The target is a bacterial nucleotidyltransferase domain-containing protein.

Target sequence: MDQREAIIIAQQYVDLVNQIYPVKQAFLFGSFAKGNSHLDSDIDIALVLDRSEDIMEKQIAMMKLRRNIDLRIEPHPFIVQDFQSSNPVAHEIMKYGIEIGKVAA

Starting binder, the first reference: MEFLTEEDREVVRRAFGESSEEVARRLDALLRRLRAGGGSKSERRFFLFRFLVRAFNPDDDEGEEAAAAVLRVIAQ

The two are predicted to dock like this:
Amino acid sequence: MDQREAIIIAQQYVDLVNQIYPVKQAFLFGSFAKGNSHLDSDIDIALVLDRSEDIMEKQIAMMKLRRNIDLRIEPHPFIVQDFQSSNPVAHEIMKYGIEIGKVAA
Amino acid sequence: MEFLTEEDREVVRRAFGESSEEVARRLDALLRRLRAGGGSKSERRFFLFRFLVRAFNPDDDEGEEAAAAVLRVIAQ
């Protein structure tokens, strides 16, 4: 699977999640975003959410939702307040990730 | 000092069965490093989730539920 296919899968997944939990921004990151993926690579997706309530339960629900799209998906929700350049994980995603658009619906 | 309580270890044991001791050791080591590194709760949740999701076969519904159970107890 190449980066183009990973983006299509990520878009399908983000659209599904957004029907349940409003998604402010989303990014494909990790090996597919960097173009160095291999056969066993995960499809790493960051999902930025407005509301912090039950973030752990939302992440668990997102993990289960991947079964409807692709089992390689590894979803990582962030609240907006944590998705800042002071957070090293968020900084790397903002710098090297590929933003997944909602407008394409 | 160990970061996993006996109650935490019981959850891991129920969730991962025969591999539970290996998972518990790796999880305790991860938690120790994450707390020593001074990272935010968001950073810790990120790495804990990645560890737990990768500890089971993605085709395994029972493995997913096990990871969820451990995540609810330990990552709070």

All structures and binding effects here are computed predictions rather than laboratory measurements.

## Trial 1

Is the V53T, P58M variant a stronger or weaker binder than the reference?

Result: Weaker, by prediction. In helix 3, Thr53 trades valine's packing on target Met63 for a hydrogen bond to Glu74. Loop residue Met58 reaches Met63, its backbone bonding to Arg66 instead of Arg67. Binder Arg54 loses its Glu74 salt bridge, which may outweigh these gains.

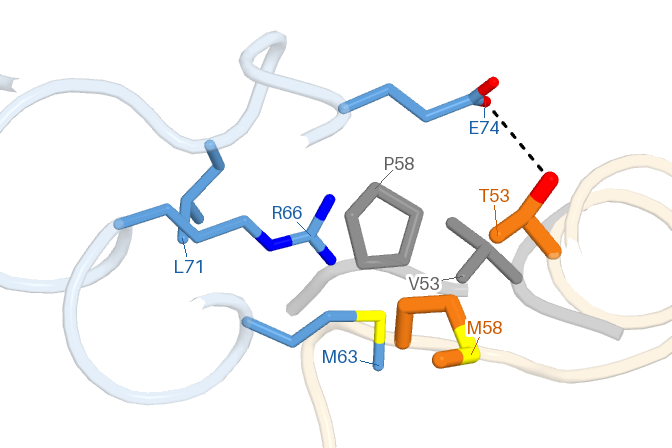
V53T and P58M near target Met63, Arg66 and Glu74, with old side chains gray, new ones orange and target residues blue. Here and below, any dashes link polar atoms that lie close in one sampled model; the text follows the consensus of the predictions, so the two can differ.

## Trial 2

Is P58Q, D61F, L71M a gain, a loss or neutral for binding?

Result: A large predicted loss. No reliable pose emerges. In helix 4, Asp61 had paired with target Arg67, which phenylalanine cannot do, and Leu71 had packed against Met56 and Ile60. No swap can be blamed alone.

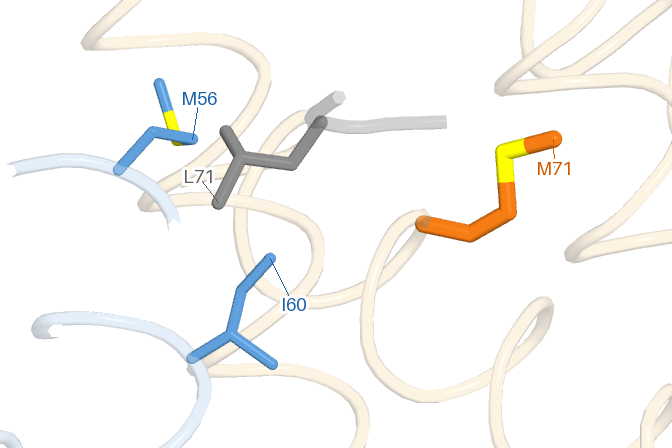
L71M laid onto the earlier pose, beside target Met56 and Ile60.

## Trial 3

Does the D60S, E64I variant outperform the reference?

Result: Yes, it is predicted to, and becomes the reference. Binder Glu64, in helix 4, had salt bridges to target Arg66 and Arg67; Ile64 instead packs on Met63 and Lys64. Nonpolar packing may suit this spot better, though the loop also changes: Asp60 grazed Arg67, while Ser60 has no lasting contact.

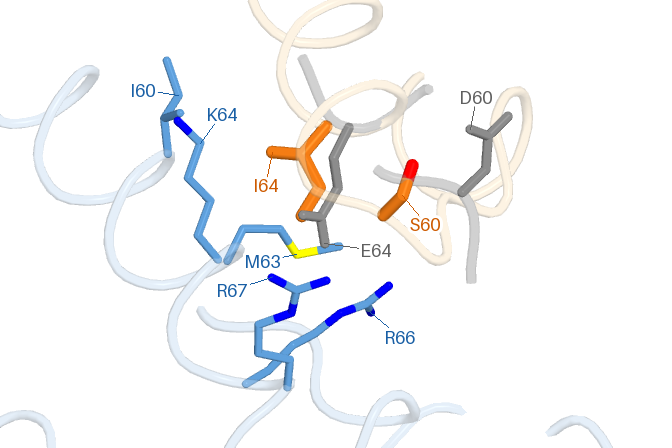
D60S and E64I near target Met63, Lys64, Arg66 and Arg67.

## Trial 4

Does A75M make the binder stick better?

Result: Yes, predicted binding improves, and the swap is kept. Near the end of helix 4, alanine scarcely reached target Met56. The longer, flexible methionine packs against it, probably burying more nonpolar surface.

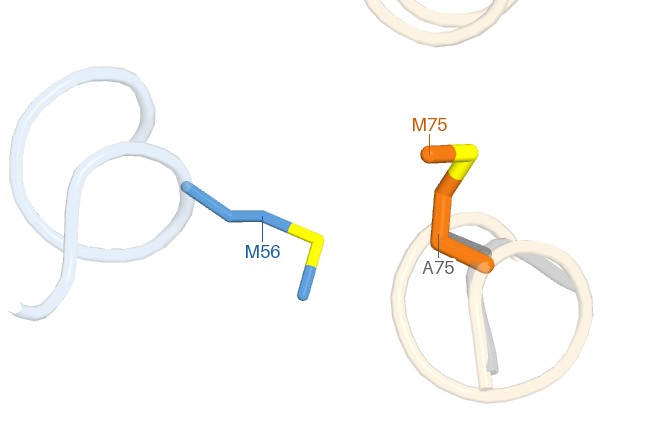
A75M beside target Met56.

## Trial 5

Which describes R50N, D61E: stronger or weaker than the reference?

Result: Far weaker in the prediction, with no dependable pose. Binder Arg50, in helix 3, had rested on target Glu74, and Asp61 had met Lys64 and Arg67. Glutamate preserves the charge at 61, so losing arginine is a plausible but unproven cause.

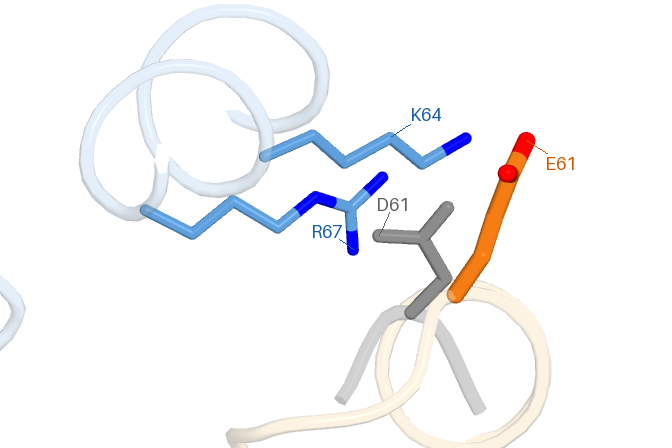
D61E beside target Lys64 and Arg67.

## Trial 6

Would you label E43N a gain, a loss or neutral?

Result: A predicted loss. In helix 3, Glu43 lay against target Pro88. Asn43 bonds to Asn87 and touches Val89, but binder Phe46 leaves Phe29 and Val89, and Arg45 loses its bond to the target's Pro77 backbone. The shorter residue seems to unsettle its neighbors.

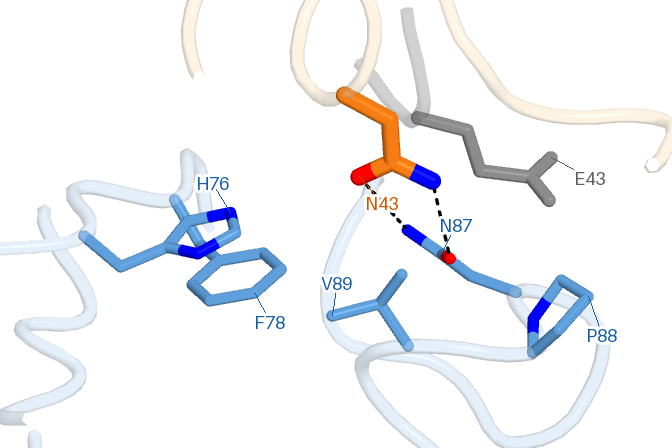
E43N near target Asn87, Pro88 and Val89.

## Trial 7

Does E43F, R50Y bind better than the reference?

Result: No, it is predicted to do far worse, and its placement is uncertain. Two charged helix 3 residues that contacted target Pro88 and Glu74 become bulky aromatics. Either could be a poor fit.

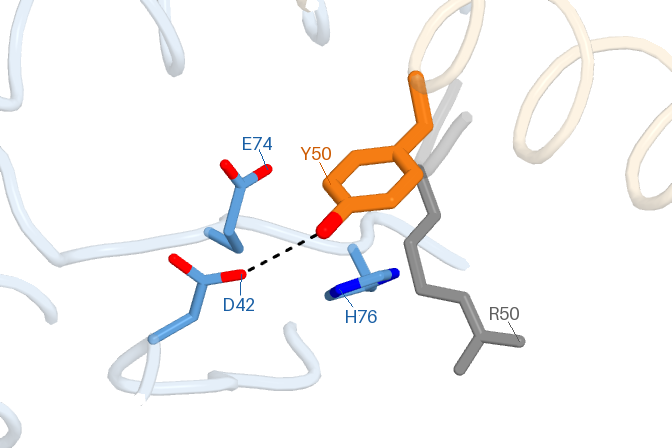
R50Y near target Asp42, Glu74 and His76.

## Trial 8

Does F49V, V53I tighten the binder's hold?

Result: No, modelled binding worsens. In helix 3, Phe49 covered target Gln59 and Met63; the smaller valine touches Gln59 and His76. Ile53 retains Met63 and adds Glu74, apparently without compensating, and binder Arg45 loses its hydrogen bond to Gln59.

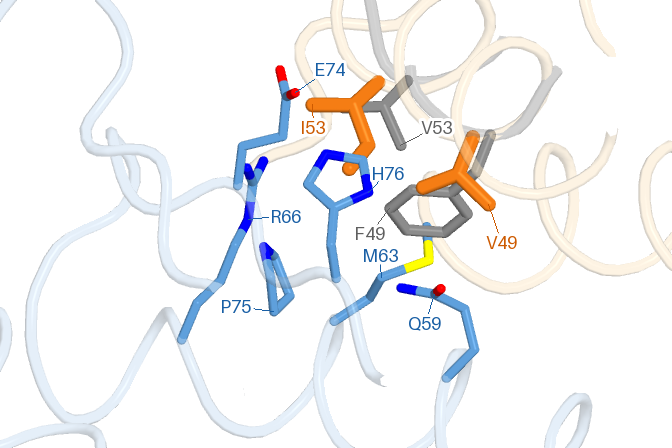
F49V and V53I near target Gln59, Met63, Glu74 and His76.

## Trial 9

Is F47M, F49H, R54K stronger or weaker than the reference?

Result: Much weaker, as computed, and the binder shifts. Along helix 3, Met47 loses phenylalanine's contact with target Val89, and His49 bonds to Gln59 but leaves Met63. Lys54 only brushes the acidic patch where arginine bridged Asp42, Asp44 and Glu74, suggesting that charge alone is insufficient.

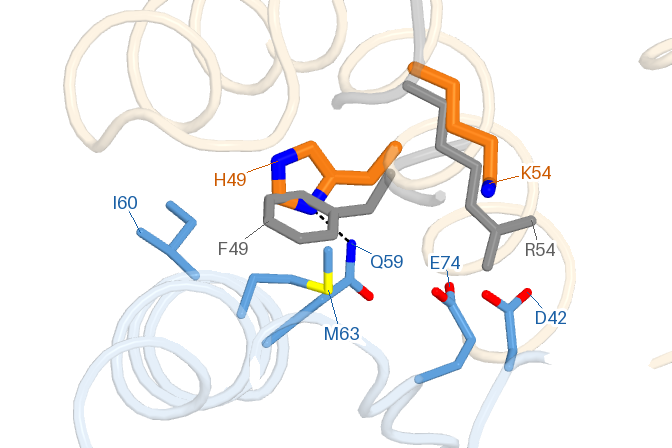
F49H and R54K near target Asp42, Gln59, Met63 and Glu74, with the old binder laid onto the new pose.

## Trial 10

Is F46M, R50N a gain, a loss or neutral?

Result: A large computed loss, with an altered pose. Binder Phe46, in helix 3, sat against target Phe29, His76 and Val89; methionine keeps only His76 of these, moving toward Pro77 and Phe78. Asn50 still touches Glu74 but offers no opposite charge. Both swaps may contribute.

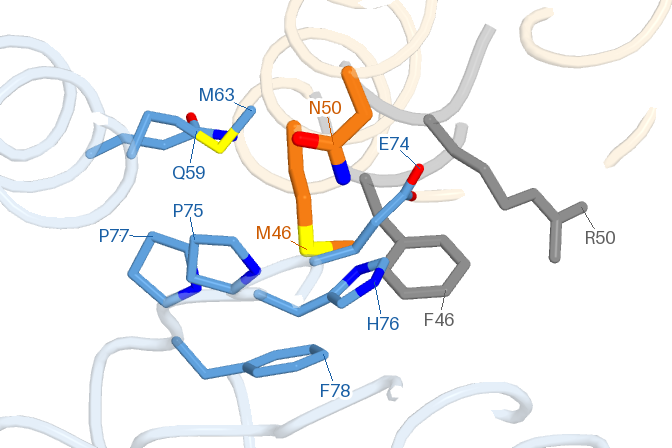
F46M and R50N near target Glu74, His76, Pro77 and Phe78.

## Trial 11

Does F49S, E65Y, L71M outperform the reference?

Result: No, it is predicted to fall far short, with no trustworthy pose. Serine removes the ring that covered target Gln59 and Met63, tyrosine cannot replace binder Glu65's salt bridge to Lys64, and methionine replaces a leucine that packed on Met56. Their effects cannot be separated.

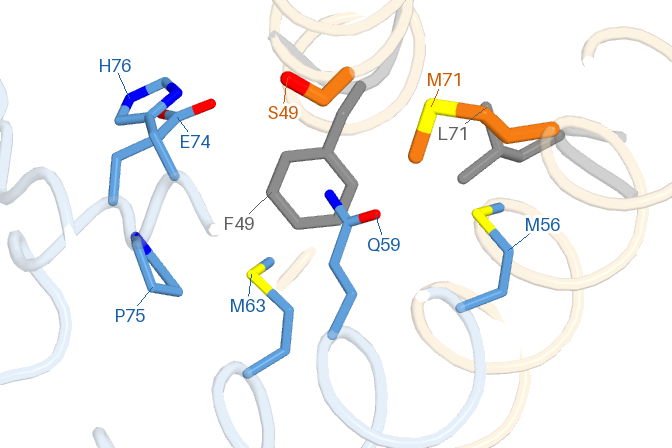
F49S and L71M near target Met56, Gln59 and Met63.

## Trial 12

Does S42N help the binder stick?

Result: No, predicted binding is far worse. In helix 3, serine packed against target Asp82, and asparagine hydrogen-bonds to it. However, binder Glu43, Arg45 and Phe46 lose contacts with Pro88, Pro77 and Phe29, respectively. The larger side chain may nudge the helix out of place.

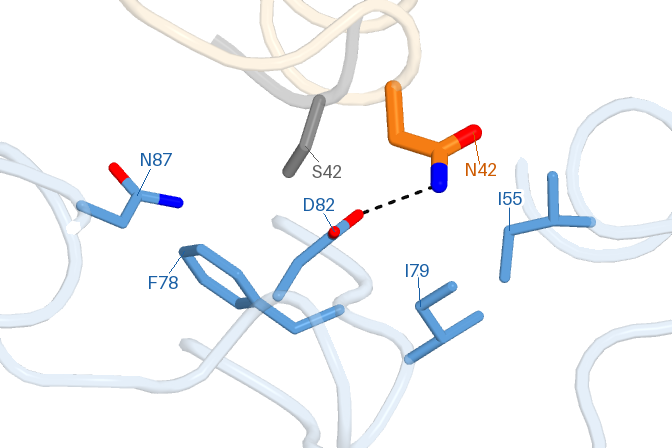
S42N near target Asp82 and Asn87.

## Trial 13

Would F47Y, V53T, F56R be stronger or weaker than the reference?

Result: Stronger, by prediction, making it the new reference. Binder Tyr47 and Thr53 preserve the packing on target Val89 and Met63, and loop position 56 has no stable contact before or after. The contacts do not explain the gain.

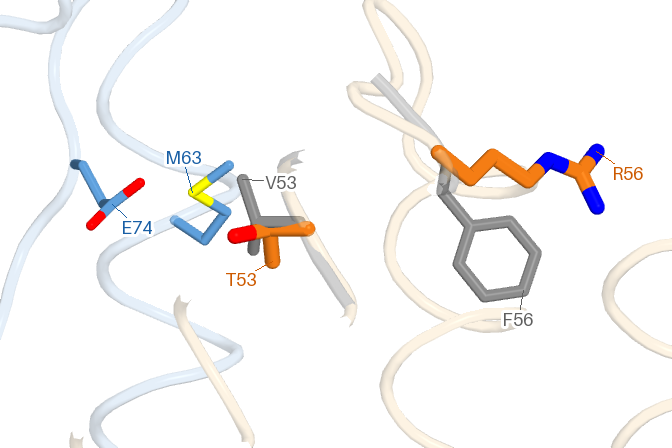
V53T and F56R near target Met63 and Glu74.

## Trial 14

Does A68L, M75I count as a gain, a loss or neutral?

Result: A large predicted loss. In helix 4, Leu68 touches target Ile60 just as alanine did, but the shorter, branched Ile75 loses methionine's hold on Met56, and binder Arg72 lets go of it too. Lost reach is a plausible cause, although leucine could also crowd the interface.

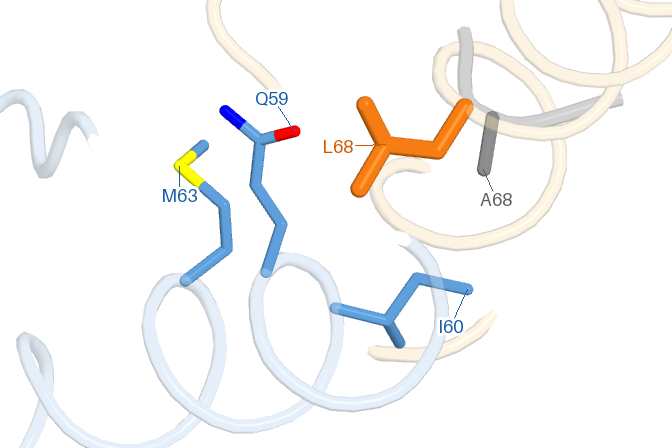
A68L near target Gln59, Ile60 and Met63.

## Trial 15

Does F49L outperform the reference?

Result: No, it is predicted to underperform badly. Leucine keeps target Gln59 but loses Met63, and binder Arg54 loses its Asp44 salt bridge. This lone swap suggests that position 49 needs phenylalanine's broad ring as well as its nonpolar character.

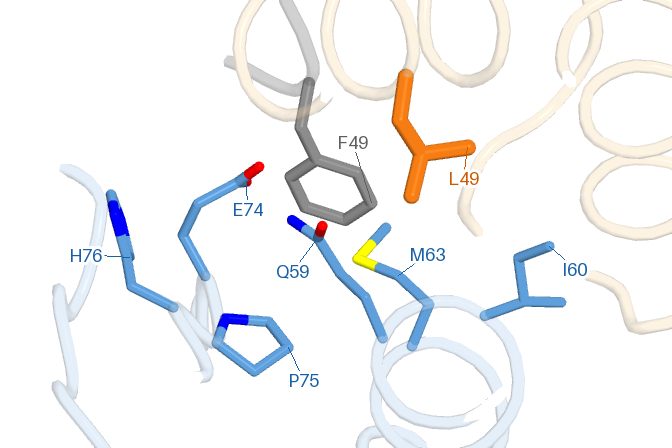
F49L near target Gln59 and Met63.

## Trial 16

Does P58M, A67G make the binder stick better?

Result: Yes, modelled binding improves, and both swaps are kept. Loop residue Met58 retains proline's backbone bond to target Arg66 and adds packing on Met63, while binder Thr53 gains a hydrogen bond to Glu74. Position 67, in helix 4, has no steady contact either way. The added packing may help, but P58M and V53T together fared worse in trial 1, so context appears to matter.

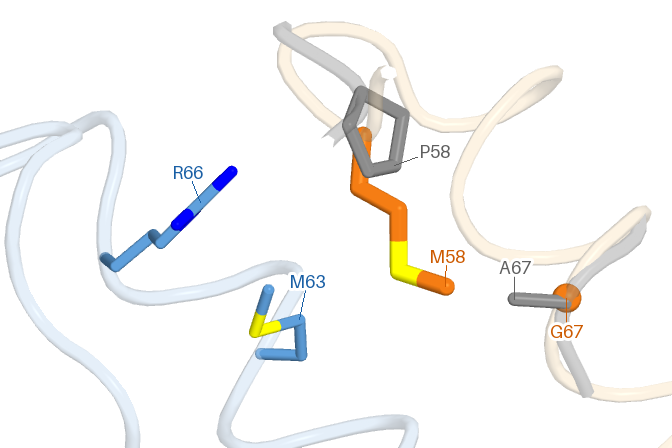
P58M and A67G near target Met63 and Arg66.

## What this target wants

The best design carries F47Y, V53T, F56R, P58M, D60S, E64I, A67G and A75M. It is predicted to bind far better than the start, with a confidently modelled interface.

Final binder: MEFLTEEDREVVRRAFGESSEEVARRLDALLRRLRAGGGSKSERRFYLFRFLTRARNMDSDEGIEAGAAVLRVIMQ

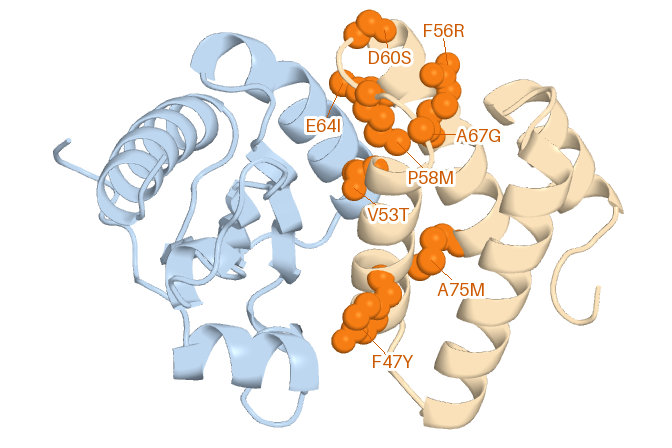
The final complex, with the target pale blue, the binder pale orange and side chains changed from the start as orange spheres.

The predictions favor nonpolar cover for two target methionines: binder Phe49, Met58 and Ile64 around Met63, and Leu71 and a long Met75 on Met56. They also favor aromatics at binder position 46, against target Phe29, His76 and Val89, and at 47, against Val89.

Around this packing, the favored designs keep complementary charges: binder Arg50 and Arg54 toward the target's acidic Glu74 and Asp42, and binder Asp61 and Glu65 toward Arg67 and Lys64. Support for these comes only from combined swaps.

The predictions argue against replacing binder Phe49 with anything smaller, enlarging Ser42 or shortening Glu43. A new hydrogen bond appears to be a poor trade when neighboring residues lose their contacts.